# Fitting a minibinder to a mixed polar and nonpolar site on EthD

A surface that mixes charged, aromatic and aliphatic groups poses a chemical problem: a binder must cover the nonpolar patches while finding partners for the polar groups it shields from water. The site considered here, on the ethyl tert-butyl ether degradation protein EthD from Sphingobium, is such a surface, spread over helices, strands and loops.

Target sequence: MKEYVYVVHTRPLPGREDDFNKWYSDEHLADVVALPGFVAAQRYRIADPADPKSPERIYLSTYTMRTDDPQAALDHMHKLVASGEMHVTDAVEVSDAVAHLYEVITPVVTAD

Starting binder: LEELIEDLRQLRENFEKKMRELERELREADLGDEAGVREIIDAMDRSTRLYEYWAGVFIKYIRKAALGEEDESGAQPFA

This is the structural model for those sequences.
């Protein structure tokens, strides 16, 4: 099996940031990592949101994947969205959502 | 292909169910409560935008399966 990271940038709708974060943090990451091919996930916020050069309210999610077919794993997840089995919040600014799939090309490199 | 068409149908049914619930709420709403009415209408707008997004995803999948046409962006739907 090969390893991948699925990288997702999303932004909450205005006034919906608490709902967005609650859904993502309390529900969605766990729902995704329970699916075949996903092994871990983590969320990130812009470290210095007061910096005027920082993107406004954009959040990052990373999903570690270990699978022979990462596109099939993503397609299966999207099928669950269609069936209603995977809950998706309406608090996401879908027009700004960006997601890409990356292949792992190094082992983890640590200090020490 | 047939699975993708069924996925799109399911998505539409879920959207229609949500819209019927919101329409009922709007019919029962106190029109003097402008904030409450606005919240219902805003929910209709958000549900429509979410449906449009996911319907577009499945239409792209159908286009690929039926016509062999690829989306050149390389972008994935969000998760």
């Amino acid at each position: 099996m090969k390893e991948y990271v699925y990288v997702v940038h999303t932004r909450p709708l205005p006034g919906r940031e608490d709902d967005f974060n609650k859904w993502y943090s309390d529900e969605h990451l766990a729902d995704v990592v329970a699916l075949p091919g996903f092994v871990a996930a983590q969320r990130y916020r812009i470290a210095d949101p007061a910096d005027p050069k920082s993107p406004e309210r954009i959040y990052l999610s990373t999903y570690t994947m270990r699978t022979d077919d990462p596109q099939a794993a993503l397609d299966h997840m999207h099928k669950l969205v269609a069936s209603g089995e995977m809950h998706v919040t309406d608090a996401v600014e879908v027009s700004d959502a960006v997601a890409h799939l990356y292949e792992v090309i190094t082992p983890v490199v640590t200090a020490d | 292909l047939e699975e993708l068409i069924e996925d799109l149908r399911q998505l539409r049914e879920n959207f229609e169910k949500k819209m019927r619930e919101l329409e009922r709420e709007l019919r029962e709403a106190d029109l003097g409560d402008e904030a409450g009415v606005r919240e219902i209408i805003d929910a209709m707008d958000r549900s429509t935008r979410l449906y449009e997004y996911w319907a577009g995803v499945f239409i792209k999948y159908i286009r690929k399966a039926a016509l062999g046409e690829e989306d050149e962006s390389g972008a994935q739907p969000f998760a």

The 79-residue minibinder meets the target with two helices and a C-terminal loop. Each round mutates the parent, meaning the best design so far. All structures and outcomes come from computation rather than measurement.

## Round 1: Q10E

If the binder takes on Q10E, its engagement with the target is predicted to be enhanced. In binder helix 1, Glu10 rests against target Ser83 just as Gln10 does. The mutation adds a negative charge with little change in shape, but the unchanged contact does not explain the gain. This design becomes the parent.

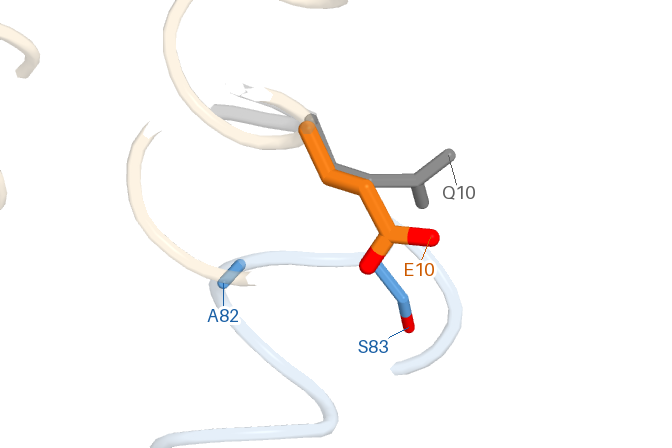
Q10E beside target Ala82 and Ser83, with the old side chain in gray, the new one in orange and target residues in blue. Dashes in these pictures mark polar contacts in a single prediction; the discussion ignores those that don't recur across predictions.

## Round 2: L11F and Q76E

Relative to the parent, L11F with Q76E makes the predicted interaction far weaker. In the parent, Leu11 of helix 1 lies against target Ala82, while loop residue Gln76 hydrogen-bonds to target Gln71 and pairs its backbone with that of Ala99. The mutant cannot be placed reliably on the target. Crowding by the phenyl ring or loss of the amide donor may be responsible. Neither mutation is kept.

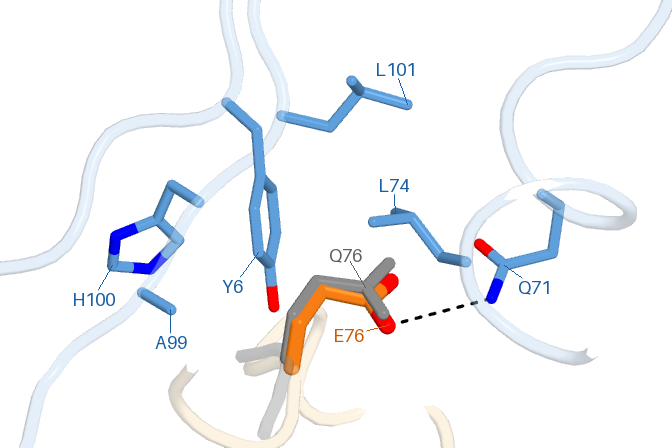
Q76E among target Tyr6, Gln71, Leu74 and Ala99.

## Round 3: R49Y, G74N and A75E

Following R49Y, G74N and A75E, the binder is expected to bind much less tightly. All three original residues are peripheral: Arg49 of helix 2 grazes target Val94, and loop residues Gly74 and Ala75 skim target Ala99 and His100. No dependable complex emerges for the mutant. Losing glycine could restrict the loop's shape, but the cause is unresolved, and the parent stands.

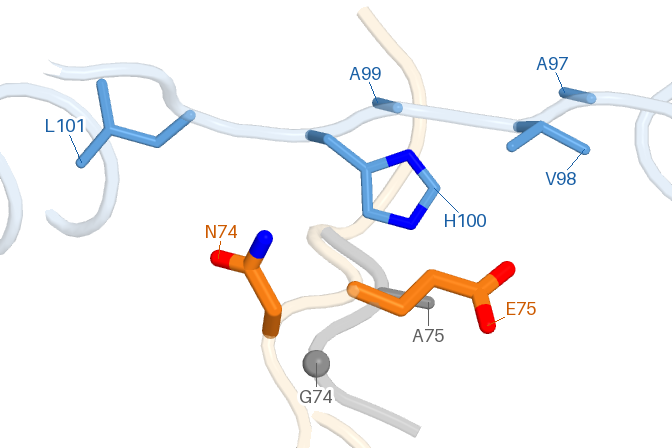
G74N and A75E alongside the target stretch from Ala97 to Leu101.

## Round 4: Y61K and F78A

With Y61K and F78A, predicted binding improves. In helix 2, Tyr61 hydrogen-bonds to target His78. Lys61 also makes that bond, lies against the histidine and adds a salt bridge to target Asp75. In the loop, Phe78 contacts target Thr10, Val88, Val92, Val94 and Ala97, of which Ala78 retains only Ala97.

Neighboring contacts shift: binder Gln76 reaches target Leu74 and His100, and binder Ala79 exchanges packing against target Tyr6 and Tyr63 for a backbone hydrogen bond to Tyr6. The new charge pair, a resettled loop or both may account for the gain. Both mutations carry forward.

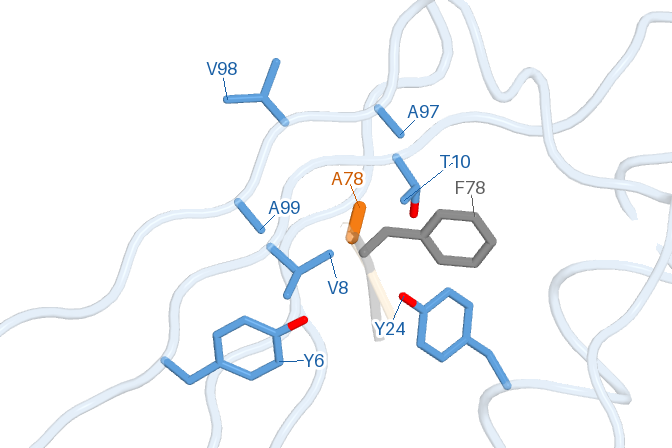
F78A near target Tyr6, Val8, Thr10 and Ala97.

## Round 5: A75E

If the binder takes on A75E, its modelled engagement is preserved. Loop residue Ala75 only brushes target Ala99 and His100, whereas the longer Glu75 settles against His100. The added contact brings no evident benefit, and the parent is retained.

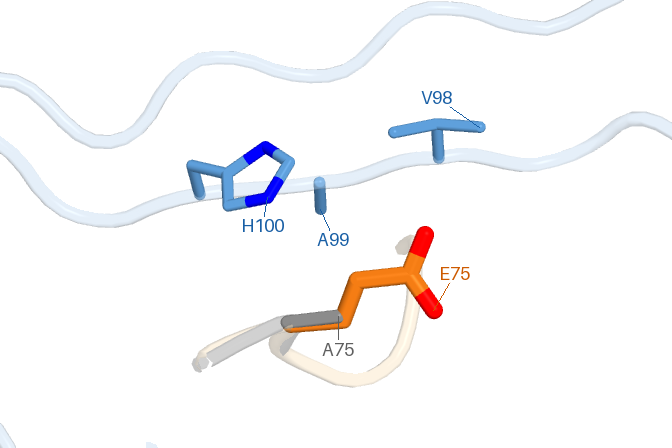
A75E beside target Val98, Ala99 and His100.

## Round 6: L11I and K61Q

Compared with the parent, L11I with K61Q makes the computed interaction far weaker. Binder Ile11 still touches target Ala82 but lacks the backbone hydrogen bond of Leu11, and nearby Glu10 and Asn14 lose contacts with target Ser83 and Ala82, respectively. Neutral Gln61 gives up both the salt bridge to target Asp75 and the hold on His78.

New contacts, including binder Trp54 against Ala82, do not compensate. The branched isoleucine may displace helix 1, and the lost charge may loosen helix 2, but the effects cannot be separated. Both mutations are dropped.

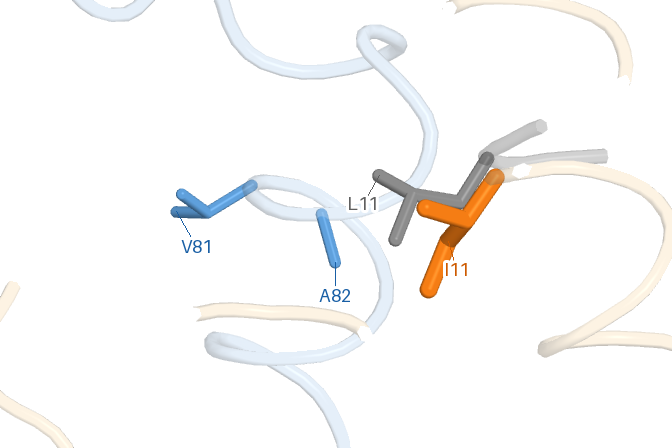
L11I next to target Val81 and Ala82.

## Round 7: N14F, R46I and K61R

Following N14F, R46I and K61R, the binder is predicted to bind far less tightly. In the parent, Asn14 of helix 1 hydrogen-bonds to the target backbone at Ala82 and Ser83, while Arg46 and Lys61 of helix 2 pair with target Asp90 and Asp75. Phenylalanine and isoleucine side chains cannot make such polar bonds, a plausible cause, although the mutant's position is too uncertain to confirm it. The parent is unchanged.

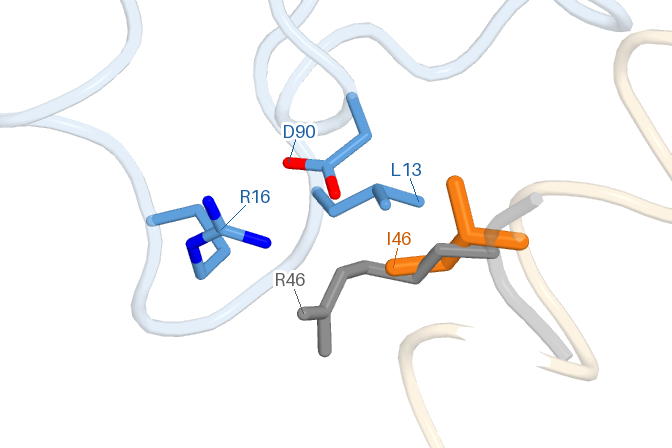
R46I with target Leu13, Arg16 and Asp90.

## Round 8: K17R

With K17R, predicted binding weakens sharply. Neither lysine nor arginine at this helix 1 position makes a lasting contact with the target, and the charge is conserved. The contacts leave the loss unexplained, and Lys17 stays.

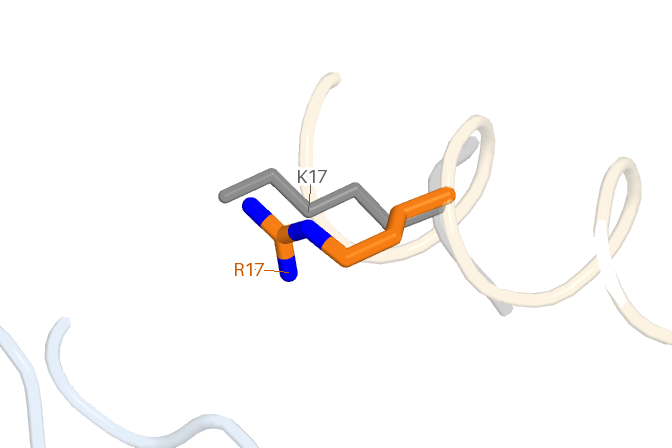
K17R with the old binder superimposed on the new pose and no target residue near enough to draw.

## Round 9: R46D and P77R

If the binder takes on R46D and P77R, its engagement is expected to be impaired. Binder Arg46 forms a salt bridge with target Asp90 while lying near the like-charged Arg16. Asp46 reverses the arrangement, pairing with Arg16 and approaching Asp90, so either charge meets both attraction and repulsion.

In the loop, Arg77 keeps the backbone hydrogen bond to target Tyr6 but loses the proline's packing against His78. Binder Gln76 also leaves target Leu74, and binder Ala79 loses its bond to Tyr6. Proline's rigidity may therefore help organize the loop, though it is not tested alone. The parent stands.

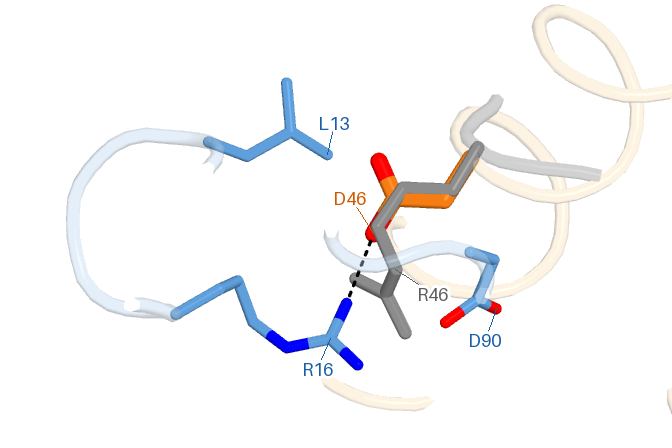
R46D near target Leu13, Arg16 and Asp90.

## Round 10: T48R, A75E and A79L

Relative to the parent, T48R, A75E and A79L make the predicted interaction stronger. At the binder's C-terminus, Ala79 touches target Met77 and hydrogen-bonds through its backbone to Tyr6, His28 and Tyr63. Leu79 retains these contacts, adds a backbone bond to target Tyr24 and extends its packing to His28 and Val88. Binder Glu75 again meets target His100, while position 48 in helix 2 has no persistent contact before or after.

Since A75E alone is neutral, better filling of a partly nonpolar pocket by leucine is a reasonable inference, but a contribution from Arg48 or the combination cannot be excluded. All three mutations enter the parent.

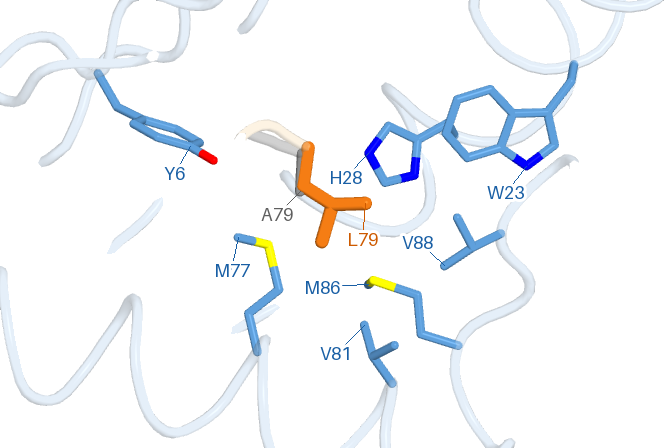
A79L among target Tyr6, Trp23, His28, Met77 and Val88.

## Round 11: L50R, F58M and Q76V

Following L50R, F58M and Q76V, the binder is expected to bind much less tightly. In helix 2, Arg50 trades leucine's contact with target Asp90 for hydrogen bonds to the backbone of Val81 and Ala82. Met58 scarcely reaches Ala82, whereas Phe58 covers both it and target His78. Val76 keeps the backbone pairing with target Ala99 but cannot hydrogen-bond to Gln71.

Binder Lys61 also releases His78, and Asn14 loses its bond to Ala82, suggesting a poorer fit along this target helix. None of the mutations is kept.

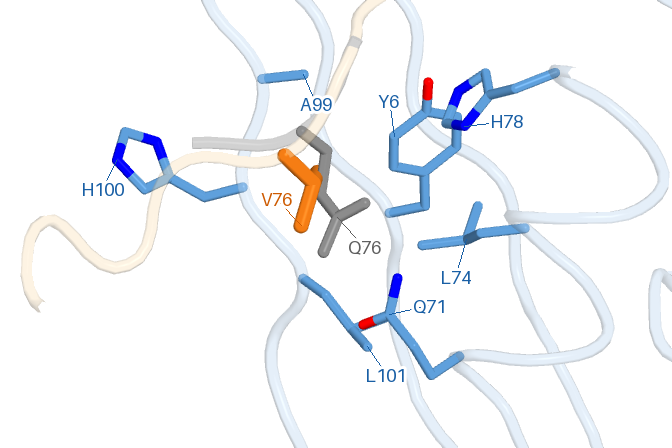
Q76V with target Tyr6, Gln71, Leu74, Ala99 and His100.

## Round 12: R49Y and Q76L

With R49Y and Q76L, computed binding weakens greatly. Unlike the peripheral Arg49, binder Tyr49 hydrogen-bonds to target Glu93 and Ser95 and rests on Val94. Leu76 keeps the backbone pairing with target Ala99 and reaches Tyr6 and Leu101, but loses Gln71 and Leu74. Binder Glu75 also leaves target His100, and Leu79 loses its bond to Tyr6. Disturbance of the loop may outweigh the tyrosine's new contacts, and the parent is retained.

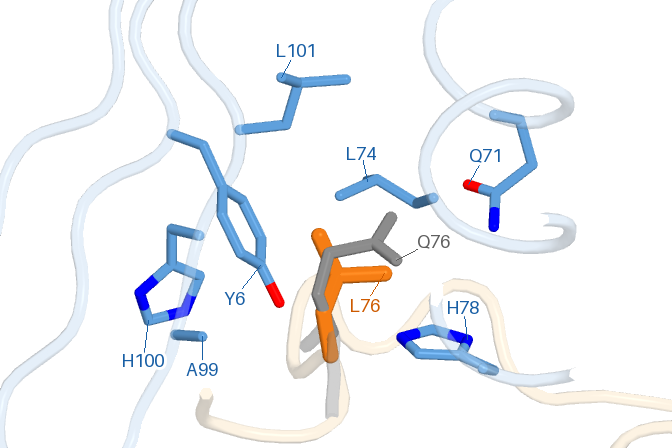
Q76L with target Tyr6, Gln71, Ala99, His100 and Leu101.

## Round 13: D7N and W54Y

If the binder takes on D7N and W54Y, its predicted engagement is severely impaired. In the parent, Asp7 of helix 1 forms a salt bridge with target Lys79, and Trp54 of helix 2 covers target His78 and Val81. The mutant has no trustworthy binding geometry, so the lost charge and the smaller ring both remain possible causes. Neither mutation carries forward.

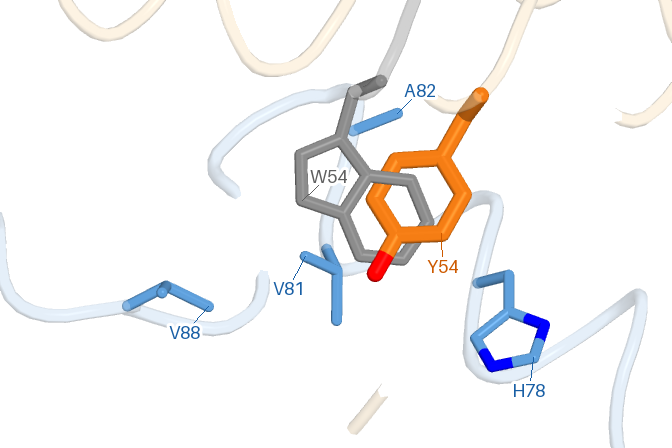
W54Y beside target His78, Val81, Ala82 and Val88.

## Round 14: E10R

Relative to the parent, E10R makes the modelled interaction neither stronger nor weaker. Binder Glu10 lies against target Ser83, while Arg10 only grazes Ala82 and Ser83. Tolerance of this reversal suggests that position 10 does not require a negative charge. Glu10 stays.

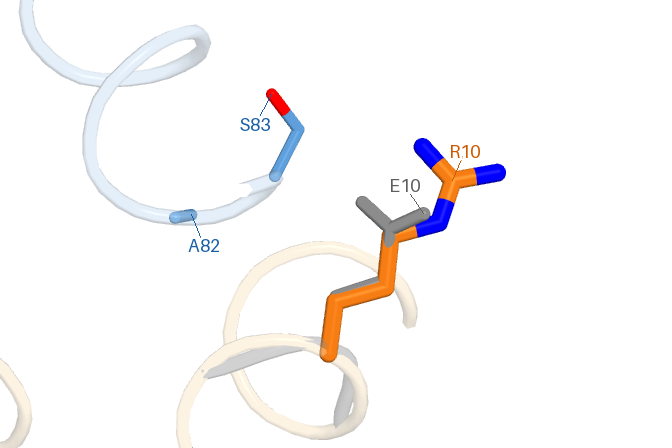
E10R near target Ala82 and Ser83.

## Round 15: I62M and E72P

Following I62M and E72P, the binder is predicted to bind about as tightly as the parent. Position 62 in helix 2 and position 72 in the loop lack sustained target contacts in either design, consistent with the neutral result. The mutations are not adopted.

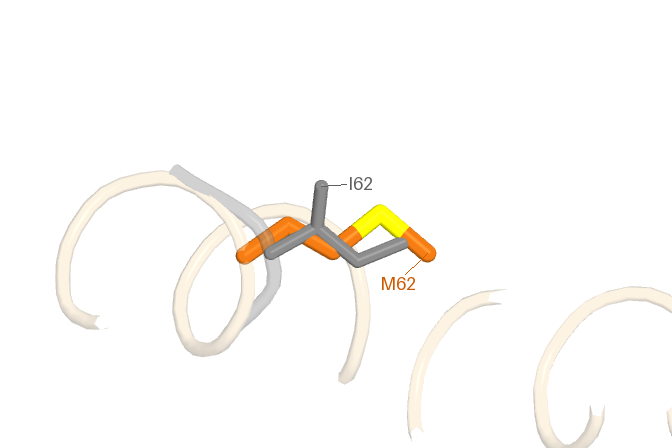
I62M, with no target residue close enough to be shown.

## Round 16: E3S, K61R and Q76N

With E3S, K61R and Q76N, predicted binding weakens markedly. In helix 1, Ser3 brushes target Lys79, where Glu3 has no stable contact. Arg61 preserves the salt bridge to target Asp75 but loses lysine's contacts with His78. Asn76 still hydrogen-bonds to target Gln71, yet loses the backbone pairing with Ala99, and the loop's Glu75 and Leu79 lose their respective links to target His100 and Tyr6.

Conserving a charge or an amide appears insufficient, perhaps because side-chain length and shape determine which partners can be reached together. The parent stands.

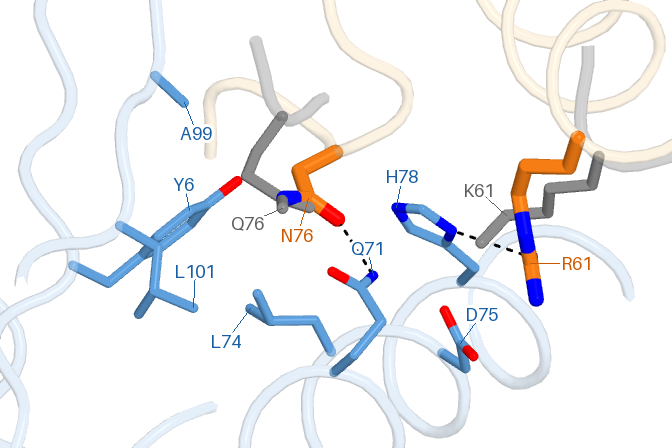
Q76N and K61R with target Gln71, Asp75, His78 and Ala99.

## Round 17: E10K, L11E and F58R

If the binder takes on E10K, L11E and F58R, its engagement is expected to be greatly impaired. In the parent, Glu10 touches target Ser83, Leu11 and Phe58 both contact Ala82, and Phe58 also meets His78. The mutant yields no reliable complex. Because position 10 tolerates arginine, placing charges at the nonpolar positions 11 and 58 is the likelier cause. These mutations are discarded.

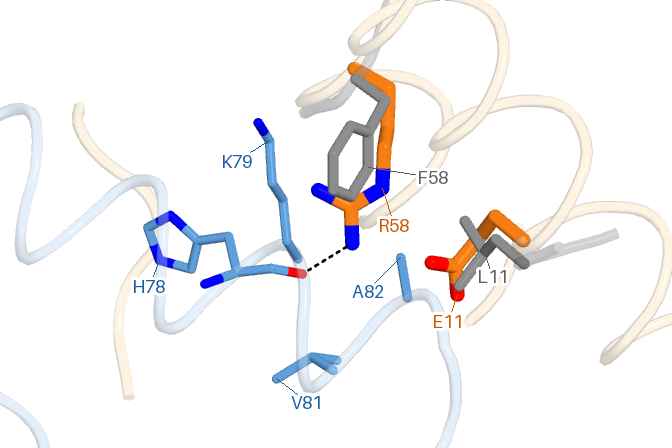
F58R and L11E near target His78, Lys79, Val81 and Ala82.

## The resulting design

The overall best design comes from round 10 and carries Q10E, T48R, Y61K, A75E, F78A and A79L. Its interface is modelled with confidence, and its predicted binding is far better than that of the starting binder.

Final sequence: LEELIEDLRELRENFEKKMRELERELREADLGDEAGVREIIDAMDRSRRLYEYWAGVFIKKIRKAALGEEDESGEQPAL

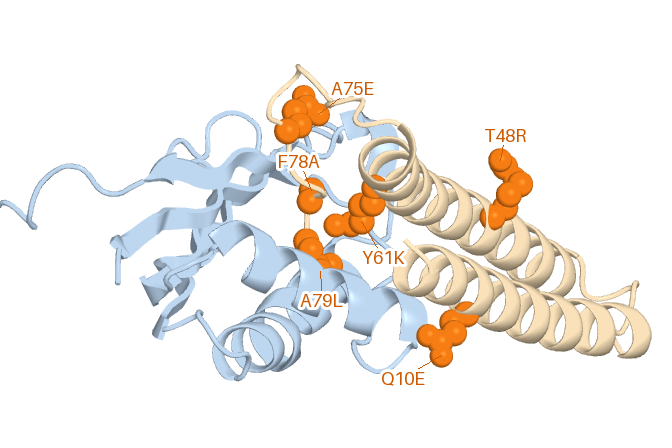
The final complex, with the target in pale blue, the binder in pale orange and side chains that differ from the start as orange spheres.

## What the predictions favor against EthD

Along the target helix from Asp75 to Ser83, the predictions favor a nonpolar center with polar edges. Binder Leu11, Trp54 and Phe58 cover target His78, Val81 and Ala82. Around them, Asp7 pairs with target Lys79, Asn14 bonds to the target backbone, and Lys61 reaches both Asp75 and His78. Elsewhere, binder Arg46 and Leu50 meet target Asp90, and Tyr53 meets Val94.

In the binder's loop, the favored arrangement has glutamine at 76 to link target Gln71 and Ala99, proline at 77, and a terminal leucine whose backbone bonds to the target's tyrosines and His28 while it packs against Met77 and Val88. Alanine suffices at binder position 78, and positions 10, 62, 72 and 75 show some tolerance.

The predictions disfavor designs that replace binder Gln76 or Lys61, even conservatively, alter the nonpolar center or strip its polar edges. Those losses all involve combined mutations, so individual requirements remain inferences. K17R is also disfavored on its own, a reminder that a position without direct contacts is not necessarily free to change.